# Tuning an antibody against a TlpA family disulfide reductase

The target is a TlpA family protein disulfide reductase from Nevskiaceae: MPKLLSAALLALACALPAQAATIGDMAPEAAGVVLSGPEGIKLSQLKGRVVIVDFWASWCGPCIQAMPELDAMRADLHKKGYGDKFEVLGVSIDRNVEDARRFAKARPVTYPLVVDQLGFAPRFYEVWRLPATYLVAQDGRISMVYHGYGAGFTEDLKQRVIALMNKK

The starting antibody Fv, numbered sequentially along each chain: VH: EVQLVESGGGLVQPGGSLRLSCAASGYTFSRYYMNWVRQAPGKGLEWVGWIDTGSGSTTYAADFKRRFTFSLDTSKSTAYLQMNSLRAEDTAVYYCAKAGTDEKDGAFAFDVWGQGTLVTVSS VL: DIQMTQSPSSLSASVGDRVTITCSASQDIDEFLNWYQQKPGKAPKVLIYFADKLLSGVPSRFSGSGSGTDFTLTISSLQPEDFATYYCQQNLEFPYTFGQGTKVEIK

Backbone model:
Amino acid sequence: MPKLLSAALLALACALPAQAATIGDMAPEAAGVVLSGPEGIKLSQLKGRVVIVDFWASWCGPCIQAMPELDAMRADLHKKGYGDKFEVLGVSIDRNVEDARRFAKARPVTYPLVVDQLGFAPRFYEVWRLPATYLVAQDGRISMVYHGYGAGFTEDLKQRVIALMNKK
Amino acid sequence: EVQLVESGGGLVQPGGSLRLSCAASGYTFSRYYMNWVRQAPGKGLEWVGWIDTGSGSTTYAADFKRRFTFSLDTSKSTAYLQMNSLRAEDTAVYYCAKAGTDEKDGAFAFDVWGQGTLVTVSS
Amino acid sequence: DIQMTQSPSSLSASVGDRVTITCSASQDIDEFLNWYQQKPGKAPKVLIYFADKLLSGVPSRFSGSGSGTDFTLTISSLQPEDFATYYCQQNLEFPYTFGQGTKVEIK
């Protein structure tokens, strides 16, 4: 009898997707301690918009270059009237929230930032290197994944965001 | 265990060319940046550049951009440094060094180095 | 390019001494400063990343501090295996640059 309860718990655990988030999959939830932006903001609340989920950390040198470019791209698209259709959500993988808070204060961006100090989102997304950038379509599915930062990243990402926002 | 082994160093005349190899083992080659660093005899360390072993994207320090080229053979987990138009001031020990990816392996600091290979540029 | 300047260029010390090495950046690099140890004939080995974070397996007698432009590596009680050359390195922006090195010698 005790092994039937163990089997039931294992079957319930197997019902949860344990997957590396790939193109076409539903994007895993992204949430955490809010450093800036609306209280309690999380990816599921942004369904209906195109969302960039950007994983970062206070110790990530390449994020220093990438985050201002994302912020500028967002500001440009919001200035052009796409604010209701597009958002960026920055998700820190810092284990110490105060490290992320100091970074955000010293290098502010205008898009929402959260800290997933428990490591839920990076584990379900299988983030293995920073920056890691997920383009999420209006239906919540991943449209594109970027691991790292390189030449043409921001322009490619911007073109894909615009393409998604212009589709029904 | 994680290891990097450089090879291909030697004596070369000014204006010559040489290709260095960095054979990697003990980790997933495609997940980490590979750096090249040189050290002239009795001098300090100088960053040559890096290559993203997953995407092939490269960045060079300005002094090397025209003469040095990074490449990969991913089937052999090996990075290459092609050096052309060599000068006497290129005489150095050349290291490859793996950058980390998170706090366990030093973030983007160079957590594993090869033992180096000597390049001597002399008439 | 960000220039990194170490001081002193060399020092002599005895086992058990407290050793302090400084590193100055030519511009603000936040905490993007790493420390490496290099013994003669060997490759460098990273000790500290992000100014003050110790790599696993590095003895606790090593510590780093600083932010912005001024950084310090401290060895609280020098051991025989600590006689080496130490380099700081900024990794905030390309090209990554190293200090000229500080040689720690036995007195």

All structures and effects described here are computed predictions, not measurements.

## Round 1: VH 33 and VL 32

Changing VH tyrosine 33 to serine and VL phenylalanine 32 to glycine is predicted to be very harmful. Tyr33 originally rests against target Arg129, while Phe32 covers target Trp59, Cys60, Gly61 and Ile64. Losing both rings plausibly removes too much contact surface, and the variant has no reliable binding pose.

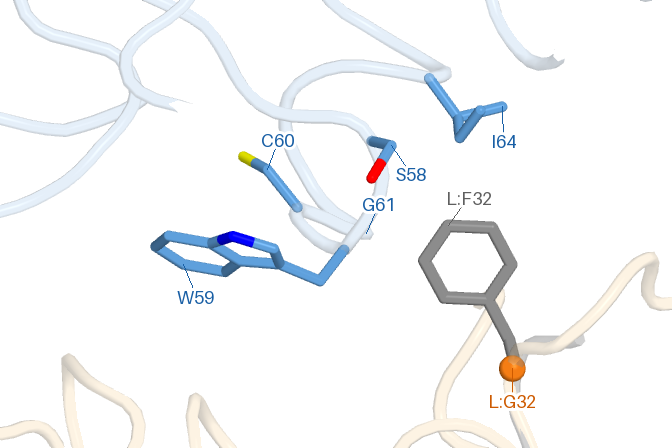
VL phenylalanine 32 to glycine, overlaid on the earlier pose near target Trp59 and Ile64, with the old side chain gray, the new residue orange and the target blue. Throughout, dashed lines are the polar contacts of just the one model drawn; the discussion ignores those that don't recur across predictions.

## Round 2: VL 32 and VL 92

With VL phenylalanine 32 to threonine and VL leucine 92 to aspartate, computed binding goes down sharply. Both original side chains touch target Ile64, a hydrophobic neighbor that probably suits small polar or charged replacements poorly. The predicted pose is too uncertain to show new contacts.

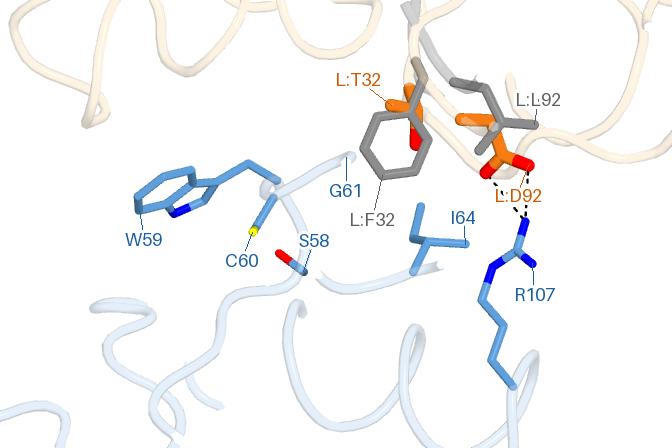
VL phenylalanine 32 to threonine and leucine 92 to aspartate, near target Trp59, Ile64 and Arg107.

## Round 3: VH 108 and VL 32

VH phenylalanine 108 to isoleucine, paired with VL phenylalanine 32 to tryptophan, is predicted to be severely harmful. Both phenylalanines contact target Trp59 and Cys60. Their replacements remain hydrophobic, yet no dependable pose emerges, suggesting that shape matters at one or both positions.

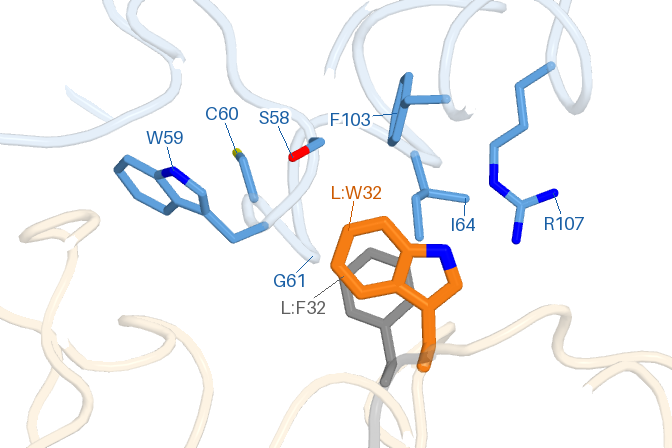
VL phenylalanine 32 to tryptophan, near target Trp59, Ile64 and Phe103.

## Round 4: VH 101 and VH 108

Combining VH threonine 101 to tryptophan with VH phenylalanine 108 to isoleucine sends computed binding far down. Tryptophan may crowd the spot where Thr101 meets target Arg129, and isoleucine lacks the flat ring that lies against target Trp59, Cys60 and Pro62. With no trustworthy pose, both explanations are tentative.

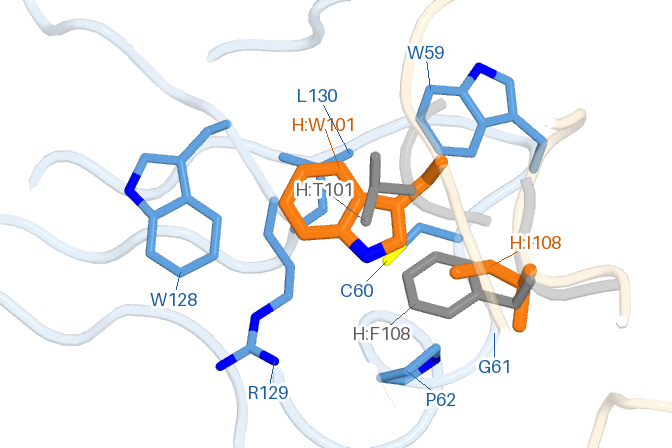
VH threonine 101 to tryptophan and phenylalanine 108 to isoleucine, overlaid on the earlier pose near target Trp59, Pro62 and Arg129.

## Round 5: VL 92 and VL 93

VL leucine 92 to aspartate and VL glutamate 93 to tyrosine are together predicted to be very harmful. Leu92 touches target Ile64 and forms a backbone hydrogen bond to target Gln65, which Glu93 only grazes. The pose is again unresolved. Charge beside Ile64 is a suspect shared with round 2, though it is never tested alone.

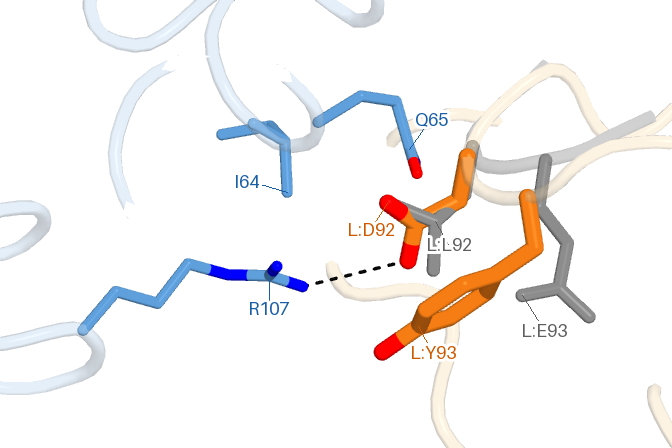
VL leucine 92 to aspartate and glutamate 93 to tyrosine, near target Ile64, Gln65 and Arg107.

## Round 6: VL 30 and VL 92

With VL aspartate 30 to leucine and VL leucine 92 to valine, computed binding goes up. Position 30 trades a salt bridge with target Arg107 for nonpolar contact with target Ala106. Val92 keeps touching target Ile64, although the backbone hydrogen bond to target Gln65 drops out here. VH Arg31 gains a backbone hydrogen bond to target Arg129. Better hydrophobic fit may outweigh the lost bridge, and this pair becomes the running best.

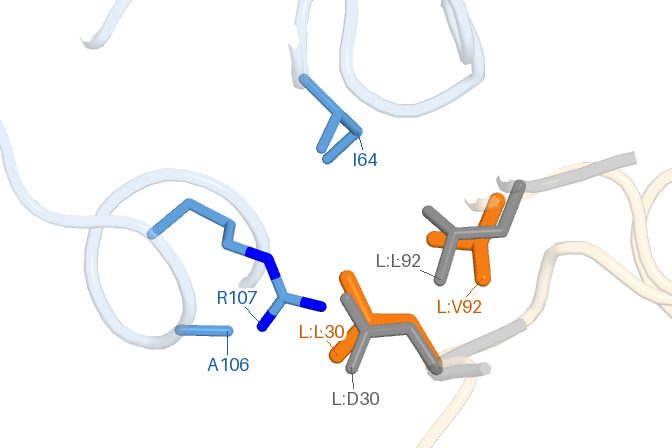
VL leucine 92 to valine and aspartate 30 to leucine, near target Ile64, Ala106 and Arg107.

## Round 7: VH 54 and VH 108

VH glycine 54 to leucine plus VH phenylalanine 108 to tyrosine is predicted to be helpful. Leu54 reaches target Trp128, where glycine offers no steady contact. Tyr108 preserves the ring contacts with target Trp59, Cys60 and Pro62 and adds a hydrogen bond to the backbone of target Leu130. VL Phe94 also settles against target Gln65. Either substitution could drive the gain, and both join the running best.

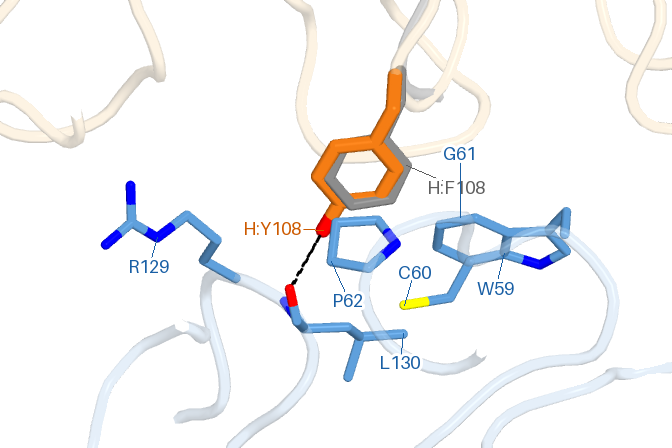
VH phenylalanine 108 to tyrosine, near target Trp59, Pro62 and Leu130.

## Round 8: VH 32 and VH 57

Changing VH tyrosine 32 to tryptophan and VH serine 57 to asparagine is predicted to be harmful. Either ring at 32 merely brushes target Arg129. Ser57 sits against target Gly150 and hydrogen-bonds to the backbone of target Ala151, whereas Asn57 loses that bond and hardly meets Gly150. A short hydroxyl side chain seems to fit this loop better.

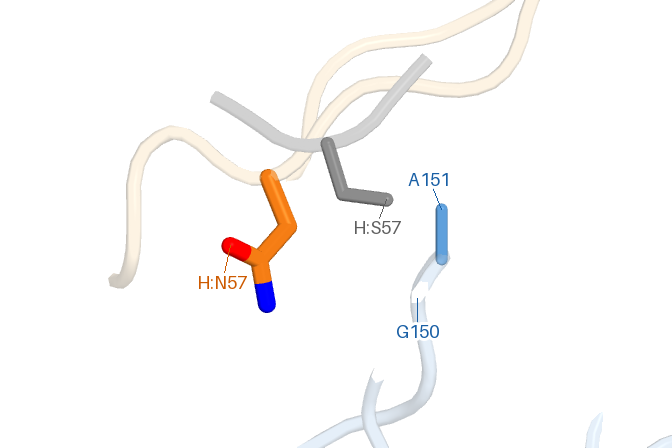
VH serine 57 to asparagine, beside target Gly150 and Ala151.

## Round 9: VH 32 and VH 52

After VH tyrosine 32 to asparagine and VH aspartate 52 to glutamate, computed binding goes down steeply. Asn32 gains a hydrogen bond to target Arg129, but the longer Glu52 abandons Asp52's salt bridge with that arginine and touches target His147. VH Leu54, Ser57 and Thr101 lose contacts too, and VH Glu103 approaches the like-charged target Asp99. Keeping the charge while changing its reach may disturb the whole arrangement.

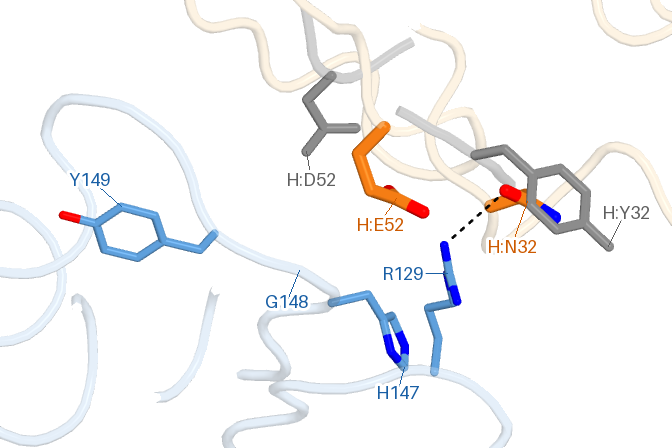
VH aspartate 52 to glutamate and tyrosine 32 to asparagine, near target Arg129 and His147.

## Round 10: VH 54 and VH 108

VH leucine 54 to tyrosine with VH tyrosine 108 to phenylalanine is predicted to be harmless, leaving computed binding about level. Tyr54 touches target His147 as well as Trp128, while Phe108 keeps the ring contacts but loses the bond to target Leu130. VL Leu30 and Val92 also lose interactions. Gains and losses may cancel, and the running best stands.

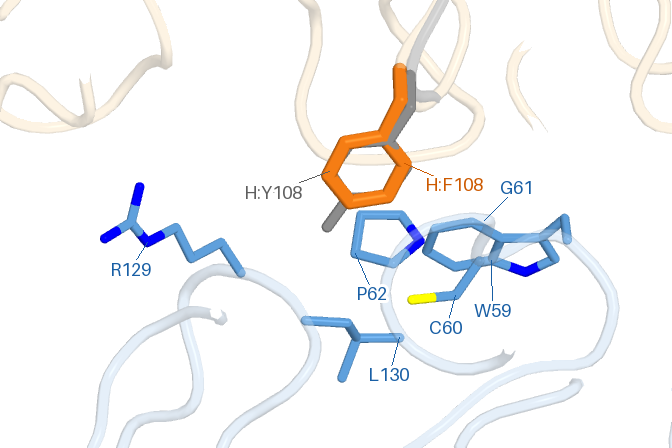
VH tyrosine 108 to phenylalanine, near target Trp59, Pro62 and Leu130.

## Round 11: VH 50 and VH 101

Computed binding goes down with VH tryptophan 50 to tyrosine and VH threonine 101 to valine. The smaller ring gives up a faint contact with target Pro62, and VL Phe32 loses touch with target Phe103. Valine meets target Arg129 much as threonine does, so the contacts explain this result only partly.

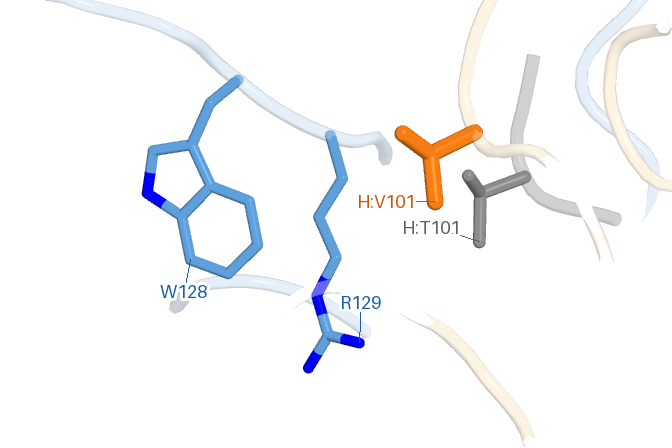
VH threonine 101 to valine, near target Trp128 and Arg129.

## Round 12: VH 100 and VL 93

VH glycine 100 to serine and VL glutamate 93 to aspartate are jointly predicted to be helpful. Neither residue at 100 steadily contacts the target. While Glu93 only skims target Gln65, the shorter Asp93 forms a salt bridge with target Arg107, the partner given up in round 6. That bridge is the visible explanation, though serine could contribute indirectly. Both enter the running best.

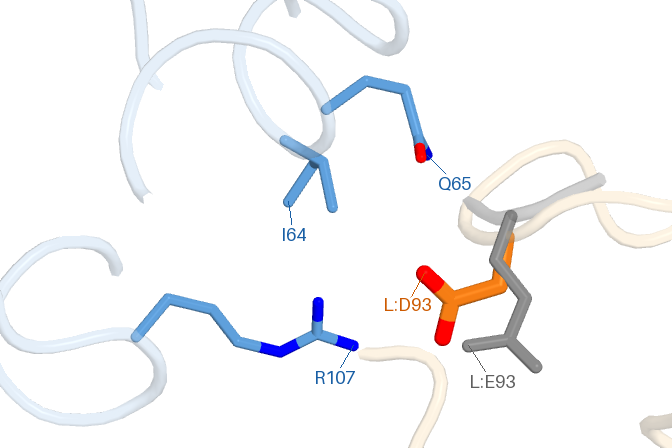
VL glutamate 93 to aspartate, near target Gln65 and Arg107.

## Round 13: VL 30 and VL 93

Pairing VL leucine 30 to phenylalanine with VL aspartate 93 to asparagine is predicted to be harmful. Phe30 extends from target Ala106 to Arg107, but neutral Asn93 cannot keep the salt bridge to that arginine. VL Glu31 also loses its bridge to target Arg102. The extra ring contact apparently fails to compensate.

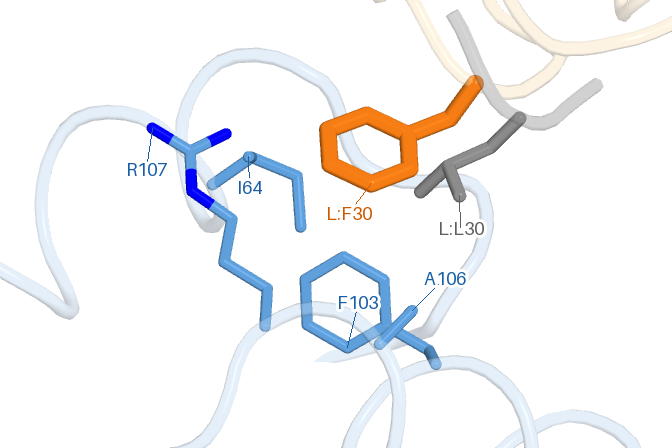
VL leucine 30 to phenylalanine, near target Ala106 and Arg107.

## Round 14: VH 32 and VL 94

When VH tyrosine 32 to tryptophan accompanies VL phenylalanine 94 to tyrosine, computed binding goes down. Tyr94 meets target Gln65 just as phenylalanine does, and Trp32 only grazes target Trp128 and Arg129. Neighboring VH Arg31 loses its backbone hydrogen bond to Arg129, perhaps because the bulkier ring nudges their loop.

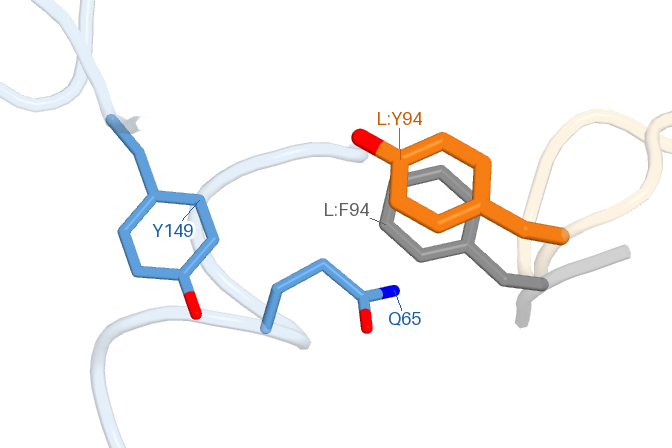
VL phenylalanine 94 to tyrosine, near target Gln65 and Tyr149.

## Round 15: VH 31 and VL 93

VH arginine 31 to tyrosine together with VL aspartate 93 to serine is predicted to be harmful. Tyr31 retains the contact with target Trp128 and the backbone bond to target Arg129. Ser93 loses the bridge to target Arg107, and VL Leu30 shifts from target Ala106 toward that arginine. As in round 13, the missing charge looks costly.

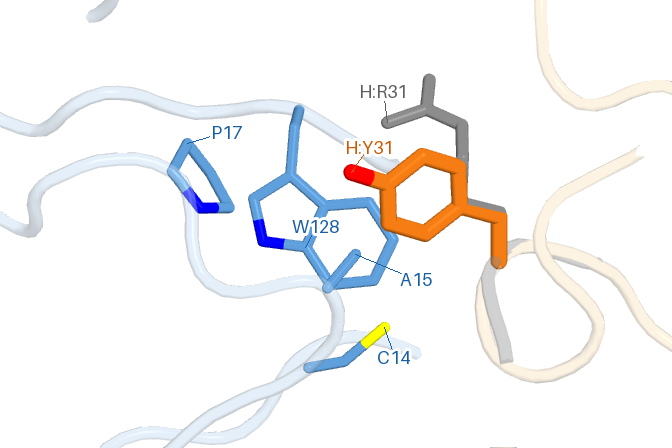
VH arginine 31 to tyrosine, with the old binder overlaid on the new pose, near target Cys14, Ala15, Pro17 and Trp128.

## Round 16: VH 103 and VL 32

With VH glutamate 103 to lysine and VL phenylalanine 32 to tyrosine, computed binding goes down a long way. Position 103 still touches target Trp59 despite its reversed charge. Tyr32 adds a hydrogen bond to the backbone of target Ser58 but loses contact with target Phe103. These modest changes do not fully explain such a large drop.

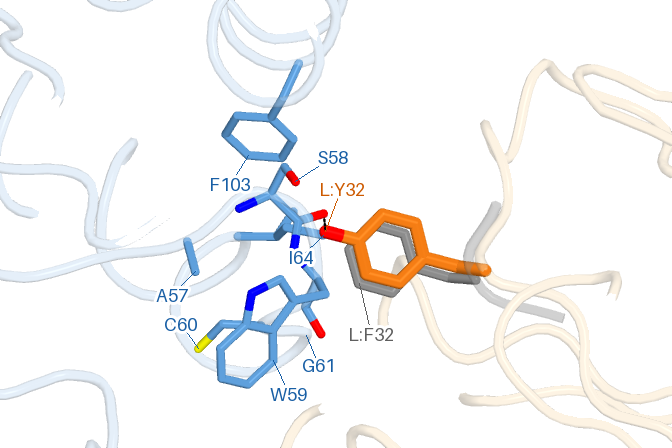
VL phenylalanine 32 to tyrosine, near target Ser58, Trp59 and Phe103.

## The final design

The overall best comes from round 12 and is predicted to bind far better than the start, with a confident pose. It carries VH Leu54, Ser100 and Tyr108 and VL Leu30, Val92 and Asp93.

Its sequence: VH: EVQLVESGGGLVQPGGSLRLSCAASGYTFSRYYMNWVRQAPGKGLEWVGWIDTLSGSTTYAADFKRRFTFSLDTSKSTAYLQMNSLRAEDTAVYYCAKASTDEKDGAYAFDVWGQGTLVTVSS VL: DIQMTQSPSSLSASVGDRVTITCSASQDILEFLNWYQQKPGKAPKVLIYFADKLLSGVPSRFSGSGSGTDFTLTISSLQPEDFATYYCQQNVDFPYTFGQGTKVEIK

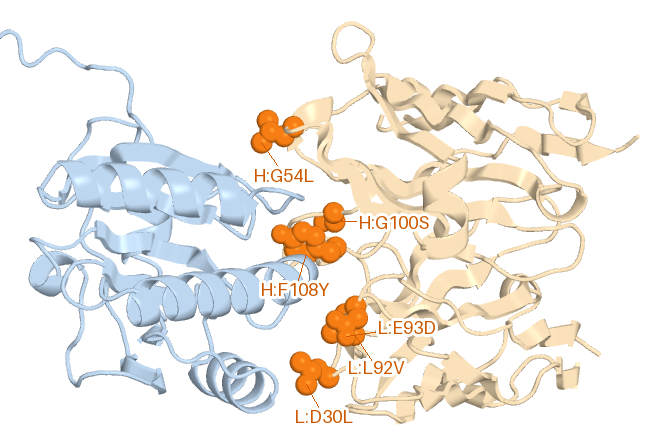
The final complex, with the target pale blue, the binder pale orange and the substituted side chains as orange spheres.

## What this target wants

The predictions favor aromatic cover over target Trp59 through Ile64: phenylalanine at VL 32 and tyrosine, or possibly phenylalanine, at VH 108. Around that core, they favor nonpolar contact from VL Val92 to target Ile64, VL Leu30 to target Ala106 and VH Leu54 to target Trp128.

They also favor well-placed acids for the target's arginines, with VH Asp52 at Arg129, VL Asp93 at Arg107 and VL Glu31 at Arg102. Small VH Ser57 suits the target backbone at Ala151.

Because substitutions come in pairs, individual blame is uncertain. Still, the predictions argue against replacing VL Phe32, removing the ring at VH 108, putting aspartate at VL 92, lengthening VH Asp52, neutralizing VL Asp93 or enlarging VH Tyr32 to tryptophan.